Mutations in a helical minibinder against a Saprospiraceae NTPase

The starting design is an 83-residue minibinder that lays two helices against an NTPase from a Saprospiraceae bacterium. All structures and effects described here are predictions from modelling, and none has been checked by experiment.

Target sequence: MSRIIVITGPVQSGKTSILLHIFKDRKDVSGFLCPDVNGLRCFFDLNSKELLEFELPSKGNSLSLISIGKFSFRSDIFAKAKRMISQASDISSSFFIIDEIGKLELRGQGLEPELKIMLHERTSNINTLIVVVRDYLLDDVIKRYSLSDAVVIHIDDKDQILNFC

Starting binder sequence: SREIAFLQGEKAENEAIGAVLQAQFRAIMAEYNRVEATSGDTPAGKARLAELEREDMVVDAKKIVIFRRISRTRRLIKALRAQ

Computed backbone of the complex, before any changes:
């Protein structure tokens, strides 16, 4: 059964950046990170090391986009992330990273239902699941996914993050 | 120690504000889920869901500010205790 680590902190507190620094060249990790590149959210596949556009600057109405507030995101990237989560039982790695769980998932959208299934089943072929959660959503995410047994690390405790990775 | 106690008091005040905002967020989310389940496919339901998303955006902006204040105060307390 996988150990779960929750990395939490305020928006723009460096949660994605520290994980990218630790894992970008590692071969024992799967999952994804969503870094900001030139002010736009990207999708970094930790297994393939591919960086994909995720947020688009276009403000057009497109069925291939998902709107979150004033921002537009590619729906095919959400589909890719959901597929990676659903296929996690078919891979072997030390770490699987999900950046991040947010309001969409609390509404049953975004990475759902694949995320809830993964976190409840906790596949044994992955040693450590790392999930990133904004501080103001933390309590609700813990409740929704039954994560009371997870190790919660605040981004300000950088040495603790490095120690687990 | 007087500095830490003052900062702890400010942090507690901001945490109380955060708790009110969390209650508002949870109420909005509960209504959103209810409407989606009962009438999400109807024009009236879709209009109500959009209204709830706008309400959520207002609460979310306030939560971001308050939780940043809490985090800043936490960092200050940690730094003072390390002296």
């Amino acid at each position: 059964m996988s150990r779960i680590i929750v990395i939490t902190g305020p928006v723009q507190s460096g949660k994605t950046s520290i994980l990218l620094h630790i894992f970008k060249d590692r071969k024992d990790v799967s999952g994804f990170l969503c870094p900001d590149v030139n002010g736009l959210r990207c999708f970094f596949d930790l297994n393939s090391k591919e960086l994909l556009e995720f947020e688009l600057p276009s403000k057009g109405n497109s069925l291939s986009l998902i709107s979150i507030g004033k921002f537009s995101f590619r729906s095919d990237i959400f589909a890719k992330a959901k597929r990676m989560i659903s296929q996690a039982s078919d891979i072997s790695s030390s770490f699987f990273i999900i950046d991040e769980i947010g309001k969409l998932e609390l509404r049953g959208q975004g990475l759902e239902p694949e995320l809830k299934i993964m976190l409840h089943e906790r596949t044994s072929n992955i040693n450590t699941l790392i999930v990133v959660v904004r501080d103001y959503l933390l309590d609700d995410v813990i409740k929704r996914y039954s994560l009371s047994d997870a190790v919660v690390i605040h981004i300000d405790d950088k040495d603790q993050i490095l120690n687990f990775c | 120690s007087r500095e830490i106690a003052f900062l702890q008091g400010e942090k507690a005040e901001n945490e109380a504000i955060g708790a009110v905002l969390q209650a508002q967020f949870r109420a909005i989310m509960a209504e959103y889920n209810r409407v989606e389940a009962t009438s999400g496919d109807t024009p009236a339901g879709k209009a109500r869901l959009a209204e709830l998303e706008r309400e959520d955006m207002v609460v979310d902006a306030k939560k971001i500010v308050i939780f940043r204040r809490i985090s800043r105060t936490r960092r200050l307390i940690k730094a003072l205790r390390a002296q």

On the binder's first helix, Phe25 rests against target Lys103, Leu106 and Leu137, while Met29 and Tyr32 lie along target Arg107. Binder Gln22 hydrogen-bonds to the backbone of target Tyr136, and binder Arg26 pairs with target Asp140. The second helix sets Glu53, Asp56 and Asp60 opposite the target's Lys103 and Arg107, then surrounds target Tyr136 with Lys63, Ile64 and Phe67. Farther along, binder Ser71 meets target Pro10, and binder Arg74, Arg75 and Lys78 reach the target's His154, Asp156 and Asp157. Each variant is made from, and compared with, the best design so far, called the incumbent.

Binder Tyr32 to Met makes predicted binding stronger. Both side chains lie against target Arg107 from the first helix, but methionine is slimmer and more flexible, which may let it follow the arginine's aliphatic stem and leave room around the charged tip. Consistent with that reading, binder Glu36 gains a salt bridge to Arg107, although binder Asp60 loses its hydrogen bond to target Tyr136. Met32 is carried forward in the new incumbent.

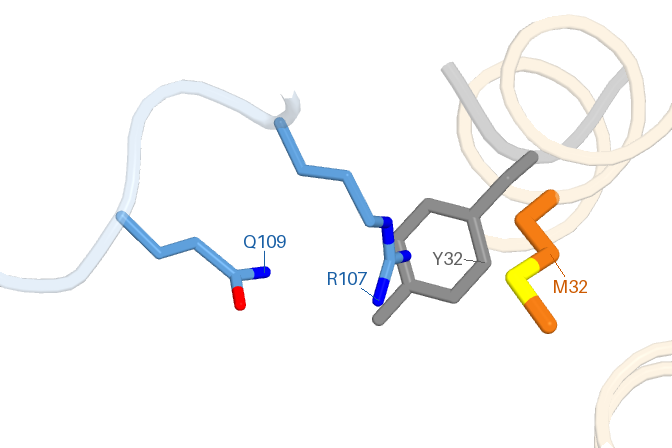
Binder Tyr32 to Met beside target Arg107 and Gln109, with the old side chain in gray, the new one in orange and target residues in blue. Throughout, dashed lines are the polar contacts of just the one model drawn; a bond that most other predictions lack is treated as absent in the text.

Changing binder Asn33 to Asp is predicted to be harmless, but no real improvement. The asparagine only grazes target Arg107, whereas the aspartate forms a salt bridge with it. That arginine already has a partner in binder Glu36, so another carboxylate may add little once the cost of shedding its water is paid. The incumbent keeps Asn33.

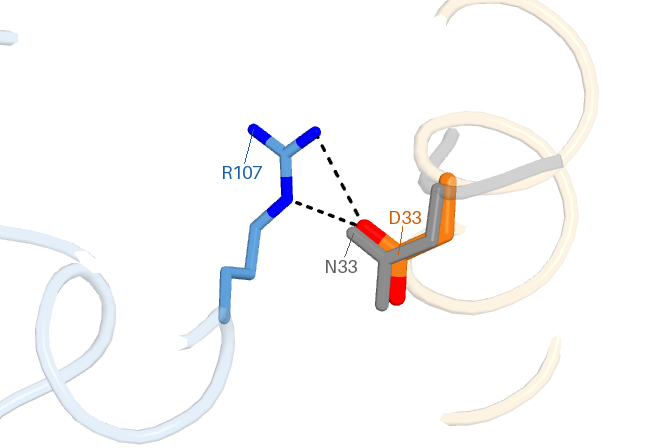
Binder Asn33 to Asp, shown with target Arg107.

A variant combining binder Asn33 to Tyr with Glu36 to Tyr is expected to be a much weaker binder. It has no reliably modelled position on the target, so the tyrosines' contacts cannot be described. The pair removes the Glu36 salt bridge and puts two large rings near target Arg107. Lost charge, crowding or both could be responsible, and neither mutation is kept.

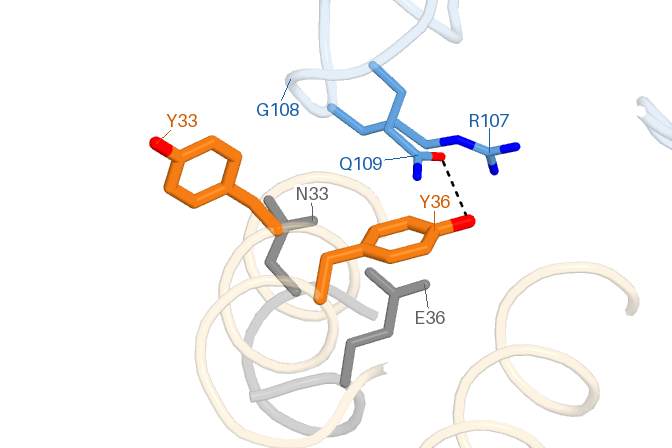
Binder Asn33 to Tyr and Glu36 to Tyr, with target Arg107, Gly108 and Gln109.

With binder Asp56 to Val and Arg75 to Val, predicted binding is far weaker. In the incumbent these second-helix residues form widely separated salt bridges, Asp56 with target Lys103 and Arg75 with target Asp156. Valine can replace neither charge, and its branched side chain is also poorly suited to a helix. The model cannot place this variant with confidence, and the result does not apportion the damage between the two sites.

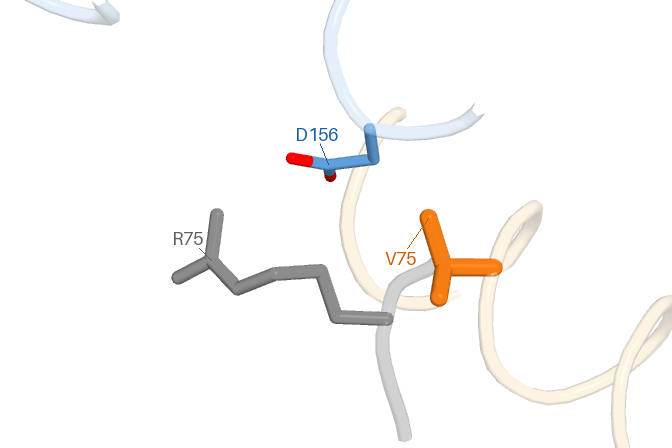
Binder Arg75 to Val, shown with target Asp156.

Binder Ile64 to Ser is predicted to bind more weakly than the incumbent. Isoleucine supplies a nonpolar surface for the ring of target Tyr136, while the small, polar serine only brushes that residue and target Val11. Hydrogen bonds appear from binder Asp60 to Tyr136, Arg68 to the Val11 backbone and Ser71 to target Asp156, while binder Lys78 loses its bond to the Asp156 backbone. The added polar contacts apparently do not make up for the lost packing, and Ile64 stays.

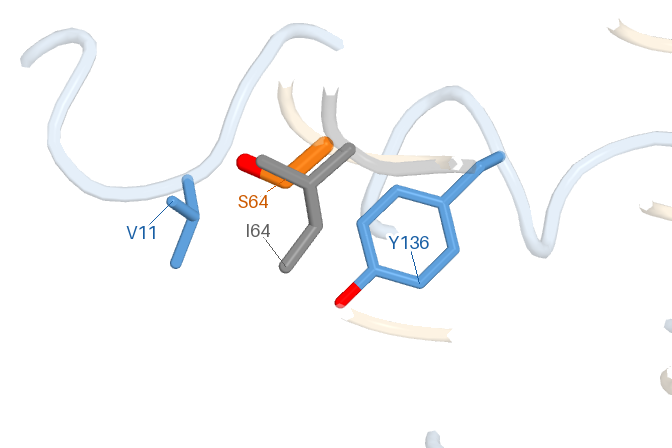
Binder Ile64 to Ser, with target Val11 and Tyr136.

Binder Asp56 to Asn, on its own, is predicted to be very harmful. Asparagine has nearly the shape of aspartate but lacks the charge that pairs with target Lys103, and no dependable arrangement of the complex emerges. So conservative a mutation suggests that the negative charge itself matters here. The same loss could have been enough to undo the earlier double valine variant, which therefore says little about Arg75.

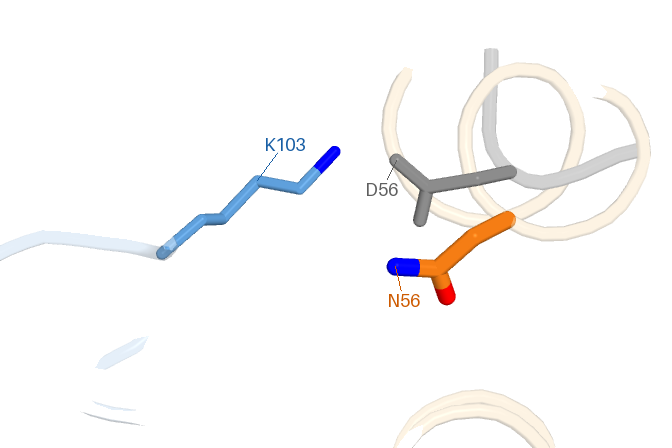
Binder Asp56 to Asn, shown with target Lys103.

The pairing of binder Asp60 to Tyr and Arg75 to Ile scores far below the incumbent in predicted binding. Asp60 ordinarily shares target Lys103 with Asp56 and sits against target Tyr136, so a tyrosine there removes a charge and adds bulk in the middle of the interface. Isoleucine at 75 gives up the salt bridge to target Asp156. The variant's placement is uncertain, and neither mutation can be singled out as the cause.

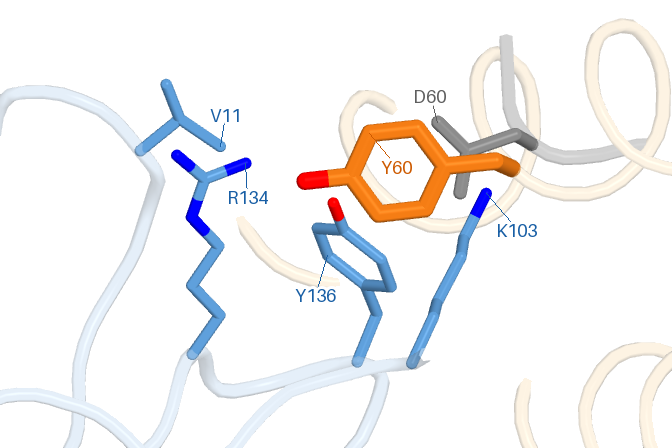
Binder Asp60 to Tyr, laid onto the earlier design's pose, with target Val11, Lys103, Arg134 and Tyr136.

Predicted binding is weaker when binder Arg26 is changed to Gln. The arginine extends from the first helix to lie against target Asp140 and pair with its charge, but the shorter, neutral glutamine hardly reaches it. Binder Lys63 takes up a salt bridge with Asp140, and binder Asn33 and Glu36 gain hydrogen bonds to the target's Arg107 backbone and Gln109, respectively. Meanwhile, binder Arg74 loses its pairing with target Asp157, and Lys78 its bond to the Asp156 backbone. This rearrangement seems a poor substitute for the original ion pair, and Arg26 is retained.

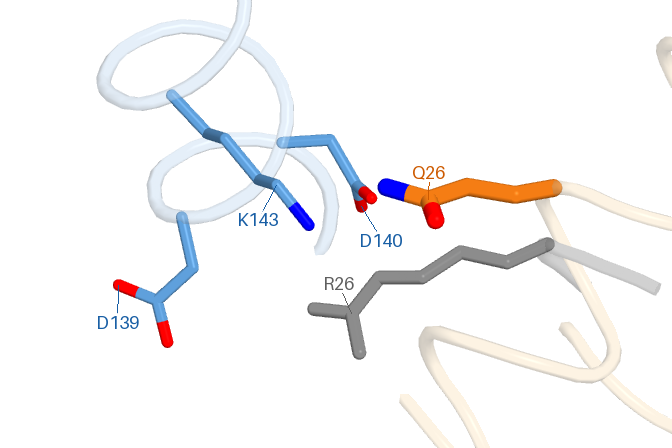
Binder Arg26 to Gln, with target Asp139, Asp140 and Lys143.

Binder Arg81 to Glu leaves predicted binding about the same. The position lies near the end of the second helix, and neither residue makes a lasting contact with the target, which probably explains why reversing the charge is tolerated. The hydrogen bond from binder Lys78 to the backbone of target Asp156 disappears without evident cost. The incumbent is unchanged.

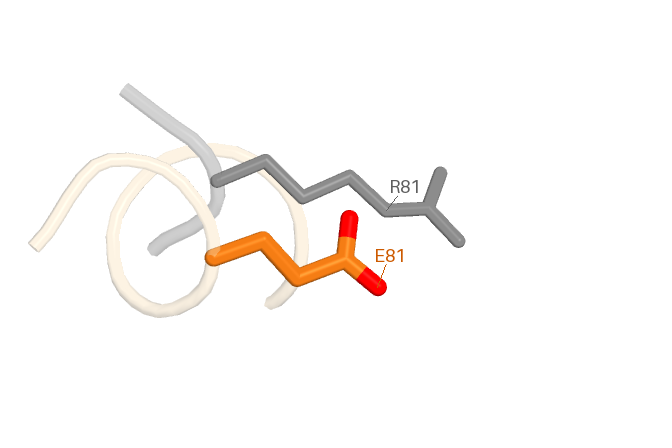
Binder Arg81 to Glu, with no target residue close enough to be drawn.

Together, binder Glu36 to His and Lys78 to Tyr are expected to give a much weaker binder. The mutations remove charges at opposite ends of the interface, where Glu36 pairs with target Arg107 and Lys78 with target Asp157. Neither a mostly neutral histidine nor a tyrosine is likely to reproduce those attractions. The model finds no convincing fit, and the separate effects remain unknown.

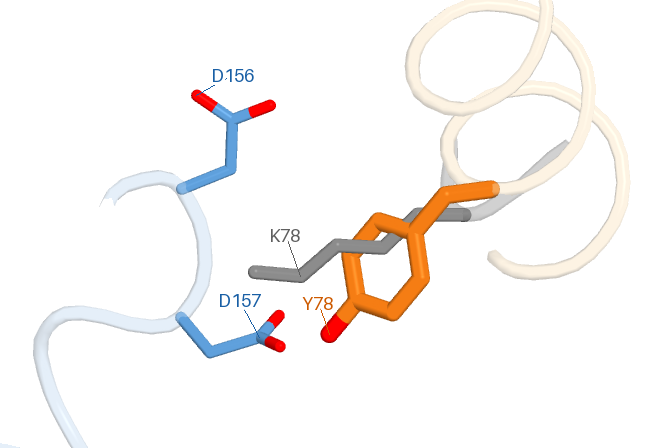
Binder Lys78 to Tyr, with target Asp156 and Asp157.

Changing binder Arg68 to Ile sharply weakens predicted binding. The modelled complex becomes unreliable even though this second-helix arginine has only glancing contact with target Pro10 and Val11 in the incumbent. The contacts do not explain a loss of this size, and the mutation is discarded.

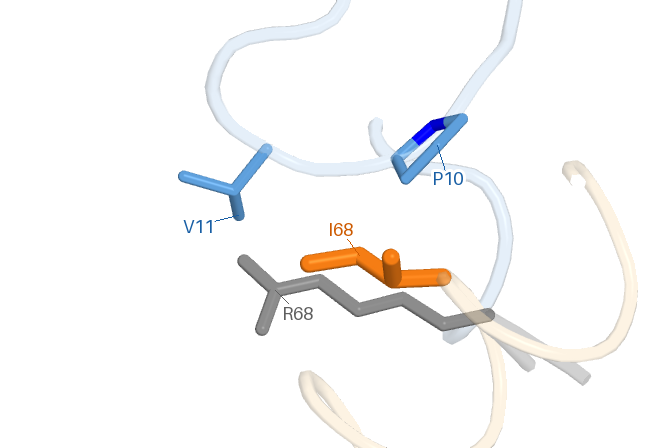
Binder Arg68 to Ile, with target Pro10 and Val11.

The variant with binder Asn33 to His and Lys78 to Arg is predicted to bind more weakly. His33 loses even the faint contact that asparagine has with target Arg107. Arg78 preserves the salt bridge to target Asp157 but not the hydrogen bond to the Asp156 backbone. Because that bond also vanishes without penalty in the Arg81 variant, it is an unconvincing explanation on its own. Either mutation may contribute, and neither is adopted.

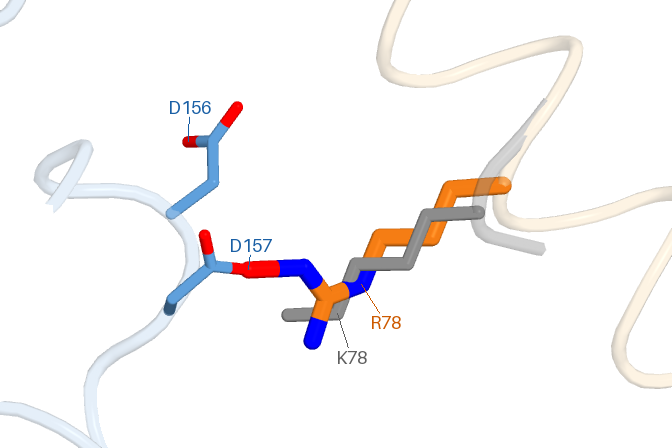
Binder Lys78 to Arg, with target Asp156 and Asp157.

Binder Arg68 to Phe is predicted to be strongly harmful. As with isoleucine, the binder has no trustworthy placement on the target. Two differently shaped hydrophobic residues thus fare badly beside the target loop containing Pro10 and Val11. Arginine may contribute through its charge, its flexibility or its ability to reach the loop's backbone, though its light contact in the incumbent cannot establish which.

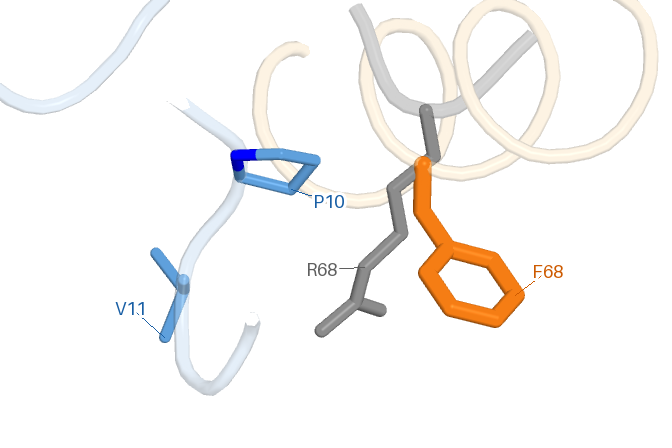
Binder Arg68 to Phe, with target Pro10 and Val11.

Binder Phe67 to Ala, combined with Arg74 to Val, scores well below the incumbent, a large predicted loss. Phe67 covers target Asp135 and Tyr136, while Arg74 lies against target His154 and pairs with Asp157. Both replacements are much shorter and would presumably leave those surfaces uncovered. The model no longer settles on a credible complex, and the two losses cannot be separated.

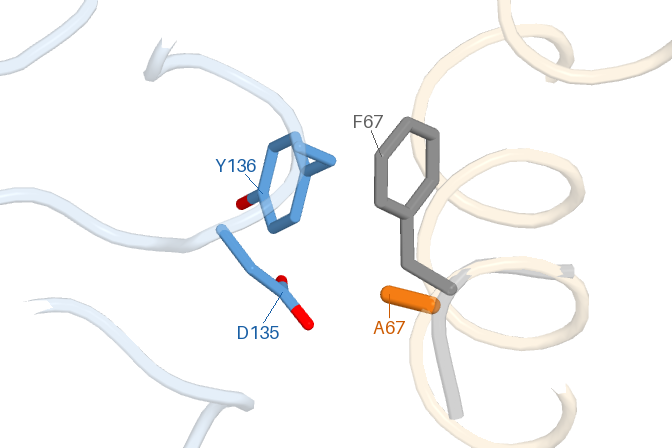
Binder Phe67 to Ala, laid onto the earlier design's pose, with target Asp135 and Tyr136.

With binder Arg34 to Glu and Lys63 to Leu, predicted binding is much stronger. Position 34, on the first helix, has no persistent target contact with either residue. Lys63 lies against target Tyr136 and hydrogen-bonds to its backbone, and leucine gives up that bond while keeping the packing. Nearby, binder Asp60 regains its hydrogen bond to Tyr136, Ile64 now also meets target Val11, and Arg68 bonds to the Val11 backbone. A nonpolar neighbour plausibly seats the tyrosine better, but Glu34 could help through overall charge or helix stability, and neither mutation is tried alone. Both are carried forward in the new incumbent.

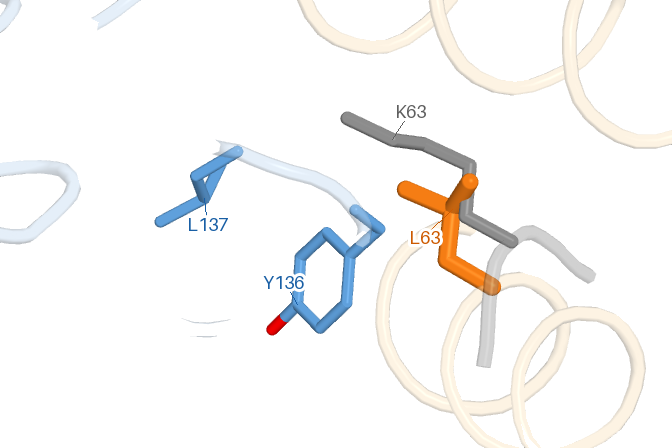
Binder Lys63 to Leu, with target Tyr136 and Leu137.

Introducing binder Phe67 to Lys and Ser71 to Phe makes predicted binding far weaker. Lys67 still lies against target Asp135 and Tyr136, but without an aromatic face. Ser71 touches target Pro10 and hydrogen-bonds to His154, whereas Phe71 loses that bond and spreads over Pro10, Ser13, His154, Ile155 and Asp156. Binder Gln22 gains contact with Tyr136, Arg74 pairs with Asp156, and Arg68 switches from the Val11 backbone to target Gln12. However, binder Phe25 no longer rests on target Leu106, nor Ile64 on Tyr136. The pair may shift the binder enough to loosen its central packing, and it is not kept.

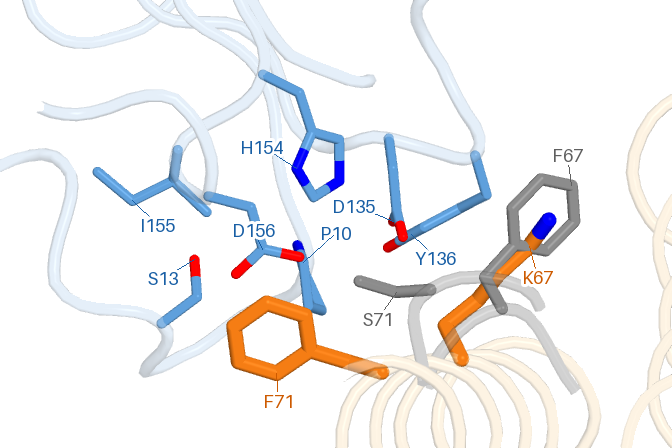
Binder Phe67 to Lys and Ser71 to Phe, with target Pro10, Ser13, Asp135, Tyr136, His154, Ile155 and Asp156.

The best design overall carries Tyr32 to Met, Arg34 to Glu and Lys63 to Leu. It is predicted to bind much more tightly than the starting design, and its interface is modelled with confidence.

Final binder sequence: SREIAFLQGEKAENEAIGAVLQAQFRAIMAEMNEVEATSGDTPAGKARLAELEREDMVVDAKLIVIFRRISRTRRLIKALRAQ

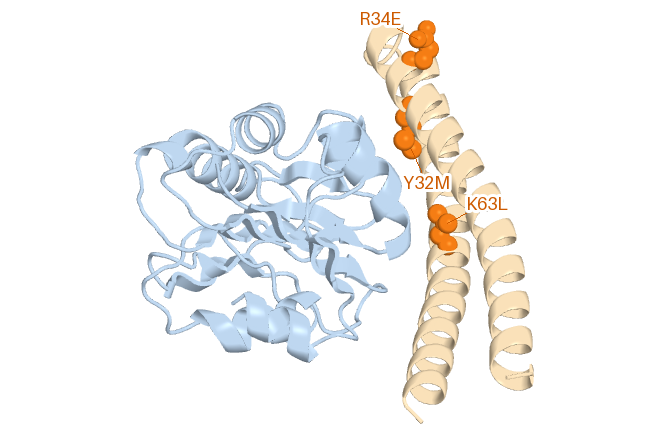
The whole final complex, with the target in pale blue, the binder in pale orange and the side chains that differ from the start as orange spheres.

Against this target, the predictions favor a nonpolar centre flanked by complementary charges. Target Tyr136 is best surrounded by binder Leu63, Ile64 and Phe67, with Phe25 covering the neighbouring Leu106 and Leu137. Target Lys103 calls for acidic residues, most clearly at binder position 56 and probably at 60, while target Arg107 suits a flexible methionine at 32 with glutamate at 36. On the binder's basic side, the predictions favor Arg26 opposite target Asp140 and Arg68 beside the Val11 loop. They also support keeping Arg74, Arg75 and Lys78 near target Asp156 and Asp157, and a small polar residue at 71, although that evidence comes only from paired mutations. The changes to avoid are neutralizing position 56 or 26, putting a small polar residue at 64, and making 68 hydrophobic, with added bulk at 33, 36, 60 or 71 also suspect. An extra salt bridge or a broader contact surface does not by itself improve predicted binding.